Target, a lipocalin-like domain-containing protein from Massilia: MTAPVIATLALAALPAWADAPADYEQAVVGKWRLTAALDGADVTSLDEKEAQRLVGRVFTIRRDAITFGDRKCGPSEFEAESVEPRMFVREQFHADAAKLHLPSPVTVVDLSCTSVFIKNAVTLVIAWKGWFFDAVRVKR

Starting binder, an antibody Fv: VH: QVQLVQSGAEVKKPGASVKVSCKASGYTSLYDDTHWVRQAPGQGLEWMGYIRFHGGRTKYNEKFKGKATMTSDTSASTAYMELSSLRSDDTAVYYCARDYPYIYTLAYWGQGTTVTVSS VL: DIVMTQSPSTLSASVGDRVTITCKASQSIGDYLAWYQQKPGKAPKLLISDAYKLQSGVPSRFSGSGSGTEFTLTISSLQPDDFATYFCQQDNSYPWTFGQGTKLEIK

Backbone model:
């Protein structure tokens, strides 16, 4: 009974296999290969060429750390909520959701150094340095 | 653009506490991180930690655990840092700073709040 | 904690000079390094992120280079406005840490 009571997180908005708080961690923990640079926010740390160069690289999410290349940061608790993507992406990321192709609603998971959107059972949209990337799970 | 405005200078006696505020305007998000950085007189910069409006998530530099407590008021777009059990070596300028969500640089800084602890 | 060591601590130079400030990390930080300028009584100003990316509004005479453990900030032709203290900072790992600073004094 240590989870914060964010009682408004709707389990109904989760993928069918993610039906408890720990299931969000299970859904995002793993290795994820970036497959496409989808779009940039209004303010970015990367231009489009830099974002495209990240495609093919592996983003690793662990309970004790997130790694991407030399970047290592520690996730705190995984905080998930179900959101309507068009308004959420505009309001919280100052970006346009049109090219992200997110389900509505979508589960967003707030990690230590970024957020991810659970697109389906095998795909995330990962926010990174003001860009959004499709990513697919890689076998260990 | 983001603008950060901090509360005014404070003079305190040892053992007291102080609460510094940092109000943001401009582009805001629930996922904004407000970082706190201290600078003692004639010294360099020390990262103290951050607070995120969403969920009140905090990360503290271990050096300042127990000394600093970070809180926020999302409706006021304001972050707070309270320093407890003040000692003379807590005398410093305290800055808040941030960038846009999940951008790790500190592009926007408050003007600083001078806290003076004198016996 | 990753220790950031700057050199020199103080640098005296003339207008027009090329100056270089060095920052060394105690372990690899990739290119996750920022440079800040601070003038007396003012907050730090971000000059460079990701070791080399010049921030908007920063004069092109400023440049950064390096990766891994060794980094440099270069001012190609020193101007009077560049009289300040410069800090490096790693954002690779928590806790984030700053170098001790380099005071640039103009002769």
């Amino acid at each position: 009974m240590t989870a914060p009571v964010i009682a408004t997180l709707a389990l109904a908005a989760l993928p069918a296999w993610a039906d408890a708080p720990a299931d969000y961690e299970q859904a995002v923990v793993g290795k994820w290969r970036l497959t496409a640079a989808l779009d940039g926010a209004d303010v970015t740390s990367l231009d489009e060429k830099e974002a495209q160069r990240l495609v093919g690289r592996v983003f690793t999410i662990r309970r004790d750390a997130i790694t991407f290349g030399d970047r290592k940061c520690g996730p705190s608790e995984f905080e998930a909520e179900s959101v309507e993507p068009r308004m959420f992406v505009r309001e919280q990321f100052h970006a346009d959701a049109a090219k992200l192709h997110l389900p509505s609603p979508v589960t967003v998971v707030d990690l230590s150094c970024t957020s991810v959107f659970i697109k389906n059972a095998v795909t995330l949209v990962i926010a990174w340095k003001g860009w959004f990337f499709d990513a697919v799970r890689v076998k260990r | 653009q983001v603008q950060l405005v901090q509360s005014g200078a404070e003079v305190k006696k040892p053992g007291a506490s102080v609460k510094v505020s940092c109000k943001a305007s401009g582009y805001t998000s629930l996922y904004d991180d407000t970082h706190w950085v201290r600078q003692a007189p004639g010294q360099g910069l020390e990262w103290m930690g951050y607070i995120r409006f969403h969920g009140g998530r905090t990360k503290y530099n271990e050096k300042f655990k127990g000394k600093a407590t970070m809180t926020s008021d999302t409706s006021a777009s304001t972050a707070y840092m309270e320093l407890s059990s003040l000692r003379s070596d807590d005398t410093a300028v305290y800055y808040c700073a941030r960038d846009y969500p999940y951008i790790y640089t500190l592009a926007y800084w408050g003007q600083g709040t001078t806290v003076t602890v004198s016996s | 904690d990753i220790v950031m060591t700057q050199s020199p601590s103080t640098l005296s130079a003339s207008v027009g000079d090329r100056v270089t400030i060095t920052c060394k990390a105690s372990q690899s930080i990739g290119d996750y390094l920022a440079w800040y300028q601070q003038k007396p009584g003012k907050a730090p100003k971000l000059l460079i992120s990701d070791a080399y990316k010049l921030q908007s509004g920063v004069p092109s005479r400023f440049s950064g280079s390096g990766s891994g453990t060794e980094f440099t900030l270069t001012i190609s032709s020193l101007q009077p406005d560049d009289f300040a203290t410069y800090f490096c900072q790693q954002d690779n790992s928590y806790p984030w840490t700053f170098g001790q600073g380099t005071k640039l004094e103009i002769k």

Binder residues are marked HC (heavy chain) or LC (light chain), and numbering is sequential along each chain rather than by an antibody scheme. Every structure and outcome here was computed, and none was checked by experiment.

The site on the target mixed charge with aromatic surface. The HC loops met a helical stretch carrying Phe88, Gln92 and Phe93, the acidic Glu81 and Asp110, and a patch around Cys113 and Trp128. The LC loops faced mostly charged target residues: Glu50, Asp70, Arg71 and Lys129. Each trial was built on the running best, initially the starting design, and compared with it.

Trial 1, HC L106M, left predicted affinity about the same. Neither leucine nor methionine at this CDR-H3 position made steady contact with the target. Nearby, HC Tyr104 gained a hydrogen bond to the backbone of target Thr114, to no evident benefit, and the swap was dropped.

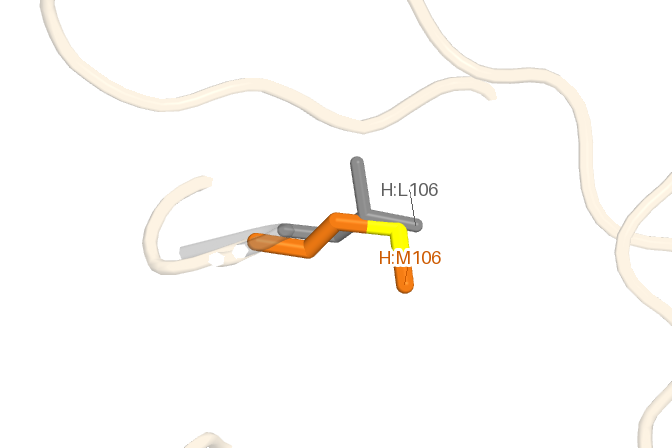
HC L106M, with the old side chain gray and the new one orange; target residues, blue in close-ups, were too distant to draw here. Each close-up shows one of several predicted models, with close polar atoms joined by dashes; the text counts only contacts that most of the models share.

Trial 2, LC Y52N/K53Q, gave far lower predicted affinity and was discarded. In CDR-L2, LC Tyr52 had hydrogen-bonded to target Glu50, while LC Lys53 had formed a salt bridge with that glutamate and a hydrogen bond to the backbone of target Ser45. The shorter asparagine lost steady contact, and the neutral glutamine offered only a hydrogen bond to Glu50. Loosening the hold on this carboxylate was the likely cost, though the share of each swap was unknown.

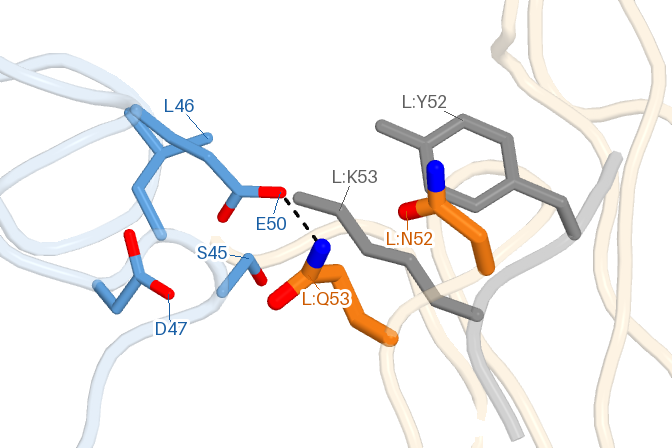
LC Y52N/K53Q beside target Ser45, Leu46, Asp47 and Glu50.

With HC T58K in trial 3, predicted affinity was higher, and this design became the running best. The CDR-H2 position had no steady target contact before or after. The gains appeared in CDR-H1, where HC Tyr27 settled against target Asp42 and HC Tyr31 hydrogen-bonded to target Glu81. The effect may have been indirect, but the contacts did not show how the lysine produced it.

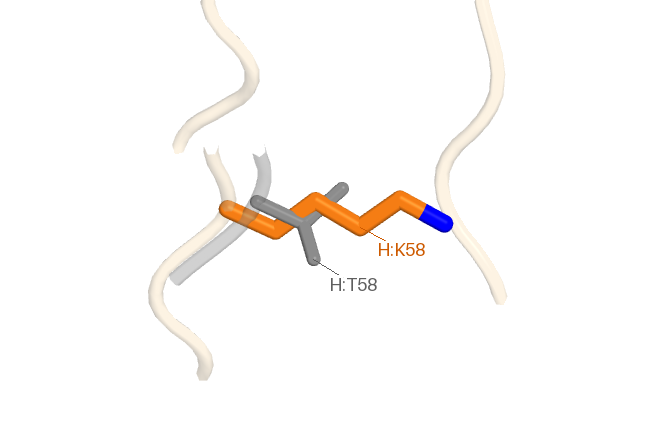
HC T58K, with no target residue near enough to draw.

Trial 4 introduced HC R57N/I103M, and predicted affinity hardly moved. In CDR-H2, HC Arg57 had formed salt bridges with target Glu77 and Asp110 and lain against Leu111 and Ser112, whereas asparagine only grazed Asp110. In CDR-H3, methionine kept the isoleucine's contacts with target Thr44 and Lys129 but lost Val43. The contacts did not explain why such losses were tolerated. Neither swap was kept.

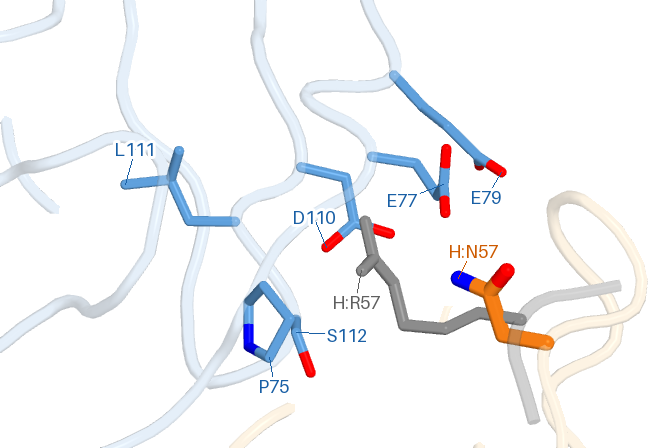
HC R57N near target Glu77, Asp110, Leu111 and Ser112.

In trial 5, HC Y104G made no appreciable difference to predicted affinity. This CDR-H3 tyrosine had rested against target Arg71, Cys113 and Trp128 and hydrogen-bonded to the Cys113 backbone. Glycine gave all that up, and LC Asp91 lost its salt bridge to Arg71. A new hydrogen bond from the HC Ile103 backbone to target Lys129 may have partly compensated. The running best stood.

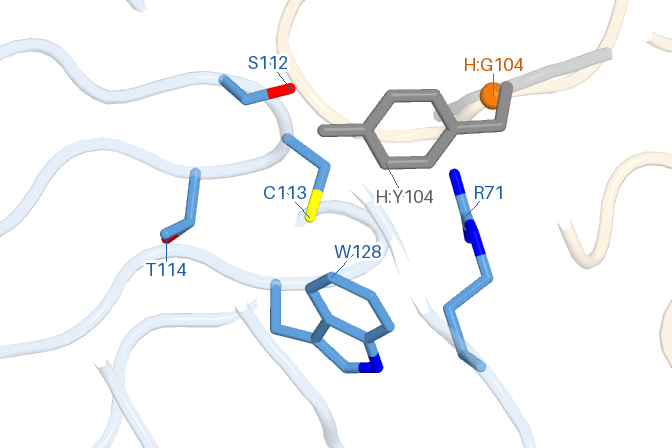
HC Y104G beside target Arg71, Cys113 and Trp128.

Trial 6, HC Y102H/Y104W, also left predicted affinity level. Histidine still lay against target Phe93, Thr114 and Ser115, but lacked the hydrogen bonds that HC Tyr102 had made to Asp110 and Ser115. Tryptophan preserved the contacts of HC Tyr104, and its larger ring reached target Lys129. The salt bridge from LC Asp91 to target Arg71 again disappeared. Gains and losses may have balanced, and the pair was set aside.

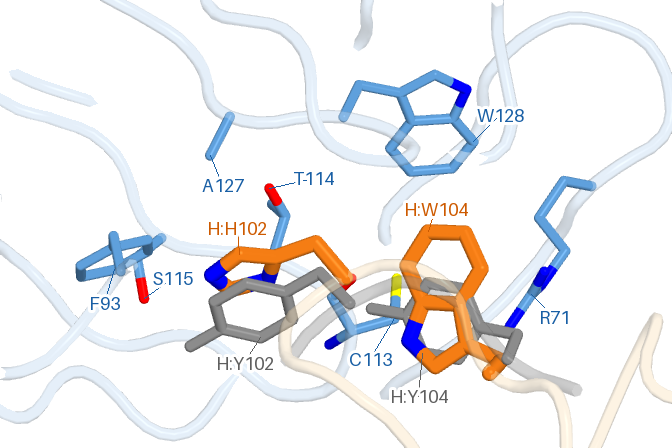
HC Y102H/Y104W among target Arg71, Phe93, Cys113, Ser115 and Trp128.

LC Y32N/D91V, in trial 7, brought higher predicted affinity, and both swaps joined the running best. In CDR-L1, the tyrosine had leaned on target Asp70 and Arg71, which asparagine only brushed. In CDR-L3, valine kept the backbone hydrogen bond to Arg71 but could not form the aspartate's salt bridge. These thinner contacts did not explain the gain, and neither swap could be credited alone. The bridge, also lost without net penalty in trials 5 and 6, seemed dispensable.

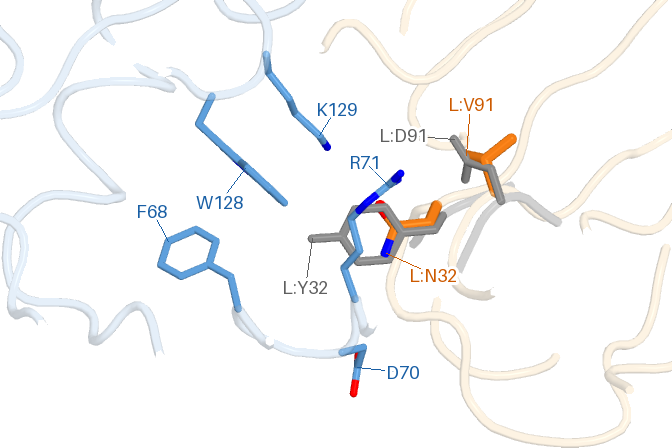
LC Y32N/D91V near target Asp70, Arg71, Trp128 and Lys129.

After HC Y102N in trial 8, predicted affinity was essentially unchanged. Asparagine retained the main-chain hydrogen bond with target Lys129, but shed the ring's packing against Phe93 and Cys113 through Ser115, along with the bonds to Asp110 and Ser115. Neighbouring HC Pro101 came into contact with Phe93, perhaps covering some of the vacated surface. The tyrosine stayed.

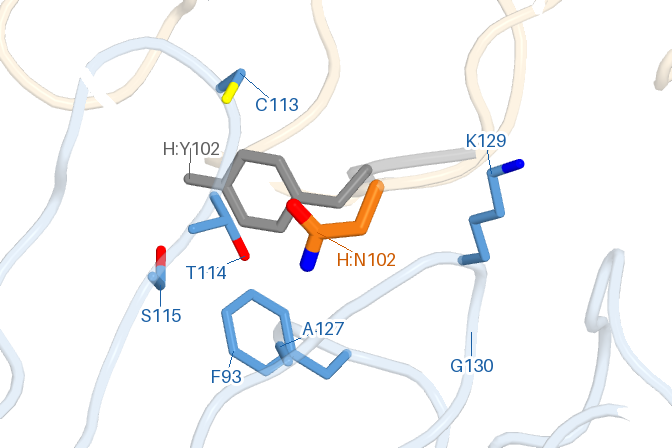
HC Y102N beside target Phe93, Cys113, Thr114, Ser115 and Lys129.

Trial 9, HC S29M, sent predicted affinity far lower. The small CDR-H1 serine had nestled against target Gln92, hydrogen-bonding to both its side chain and its backbone. Methionine, bulkier and without a hydroxyl, lay against target His94 instead, and HC Tyr27 lost its hold on target Asp42. New polar contacts from HC Tyr50 and HC Arg57 apparently could not replace the close fit at Gln92, and the swap was rejected.

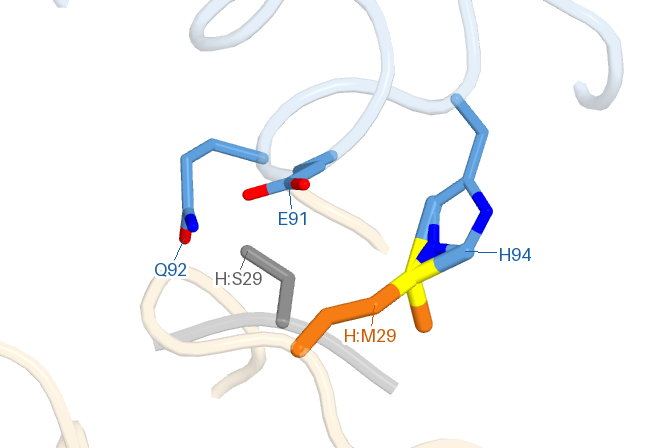
HC S29M next to target Glu91, Gln92 and His94.

Trial 10 combined HC Y100L/LC N32H, and predicted affinity was much lower. In CDR-H3, leucine kept the tyrosine's contact with target Val43 but not with His94, while the LC histidine pressed on target Arg71 where asparagine had only skimmed it. Elsewhere, HC Tyr31 parted from target Phe93, and HC Arg57 lost its bond to the backbone of target Glu77. Either swap could have unsettled the interface, and neither was carried forward.

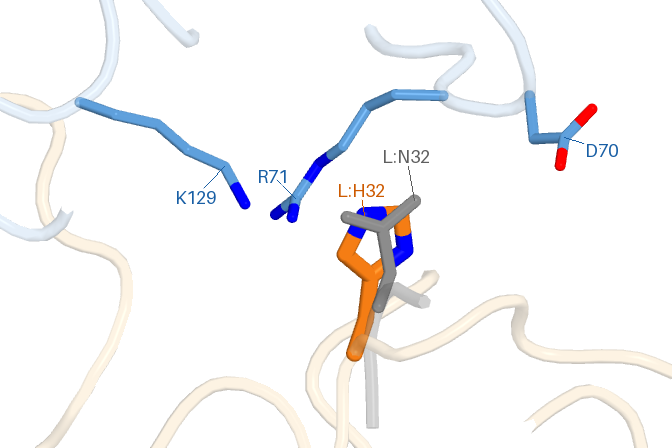
LC N32H near target Asp70, Arg71 and Lys129.

HC Y31H, in trial 11, lowered predicted affinity sharply. This CDR-H1 tyrosine had hydrogen-bonded to target Glu81 while fitting against Phe88, Gln92, Phe93 and Asp110. Histidine still touched Phe88 and Gln92 and bonded to the latter, but lost the rest, and HC Ser29 lost its bond to the Gln92 side chain. The smaller ring probably could not span the aromatic patch and reach the acid beyond it. The swap was discarded.

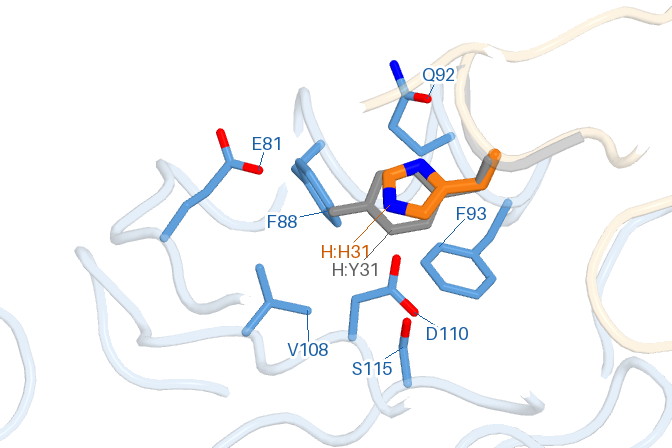
HC Y31H among target Glu81, Phe88, Gln92, Phe93 and Asp110.

Trial 12 placed HC Y31D at the same position, and predicted affinity was again far lower. Aspartate contacted only target Gln92, to which HC Ser29 and HC Leu30 each lost a hydrogen bond. A negative charge near target Glu81 and Asp110 may have hurt, but histidine's result suggested a shared cause in the loss of tyrosine's reach and packing. The running best kept its tyrosine.

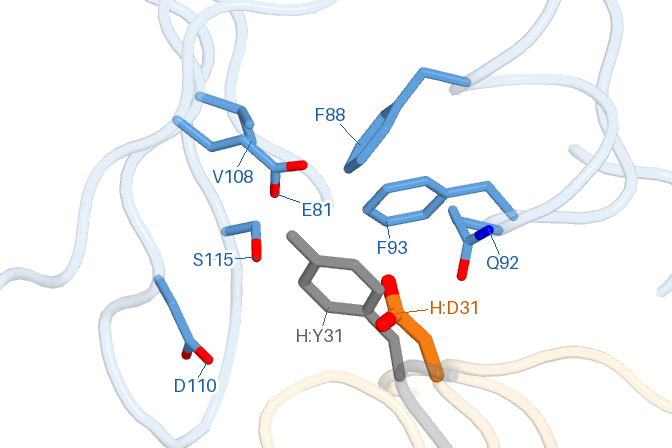
HC Y31D among target Glu81, Phe88, Gln92, Phe93 and Asp110.

In trial 13, HC Y27A/LC D31T held predicted affinity roughly steady. Alanine in CDR-H1 gave up the tyrosine's hydrogen bond and packing with target Asp42 and scarcely reached His94. The CDR-L1 swap exchanged a glancing contact with target Lys129 for one with Asp70. The Asp42 contact therefore seemed to matter little, making it a weak explanation for trials 3 and 9. The pair was not adopted.

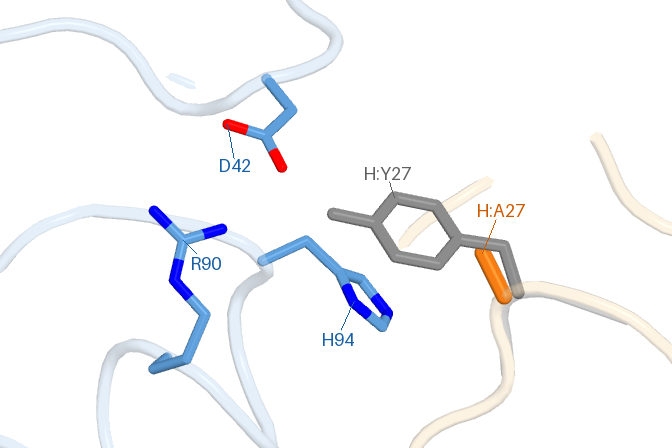
HC Y27A beside target Asp42, Arg90 and His94.

Trial 14, HC Y104H, yielded higher predicted affinity and became the running best. Histidine kept the tyrosine's packing against target Arg71, Cys113 and Trp128 and its bond to the Cys113 backbone, but no longer touched Lys129. HC Arg52 also gained packing against target Asp110. A compact polar ring may have fitted more comfortably, although with glycine having matched tyrosine earlier, the contacts gave no firm explanation.

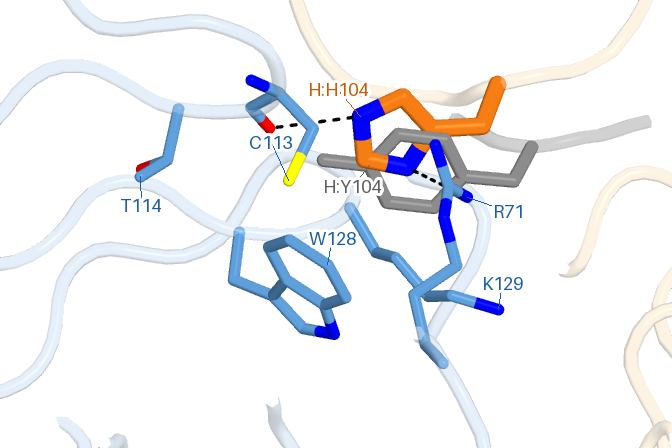
HC Y104H near target Arg71, Cys113, Trp128 and Lys129.

The overall best carried HC T58K/Y104H and LC Y32N/D91V. Its interface was modelled with confidence, and its predicted affinity was far higher than that of the starting design.

Final design: VH: QVQLVQSGAEVKKPGASVKVSCKASGYTSLYDDTHWVRQAPGQGLEWMGYIRFHGGRKKYNEKFKGKATMTSDTSASTAYMELSSLRSDDTAVYYCARDYPYIHTLAYWGQGTTVTVSS VL: DIVMTQSPSTLSASVGDRVTITCKASQSIGDNLAWYQQKPGKAPKLLISDAYKLQSGVPSRFSGSGSGTEFTLTISSLQPDDFATYFCQQVNSYPWTFGQGTKLEIK

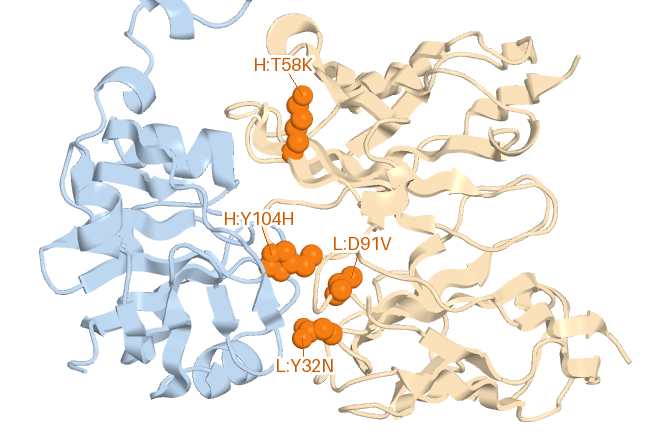
The final complex, with the target pale blue, the binder pale orange, and the side chains of HC T58K/Y104H and LC Y32N/D91V as orange spheres.

The predictions favored a binder anchored on the target's helical stretch, with a small hydrogen-bonding HC Ser29 against Gln92 and a long aromatic HC Tyr31 reaching across Phe88 and Phe93 to Glu81. They also favored a hydrogen-bond donor and a positive charge, LC Tyr52 and LC Lys53, facing target Glu50. Gains came with histidine at HC 104 and, for less visible reasons, lysine at HC 58 and the pairing of LC Asn32 with LC Val91. HC Tyr27, HC Arg57 and HC Tyr102 looked well engaged, yet designs replacing them held level, so contacts alone were a poor guide to importance. The changes to avoid were methionine's bulk at HC 29, shorter side chains at HC 31, neutral amides at LC 52 and 53 together, and the combination HC Y100L/LC N32H.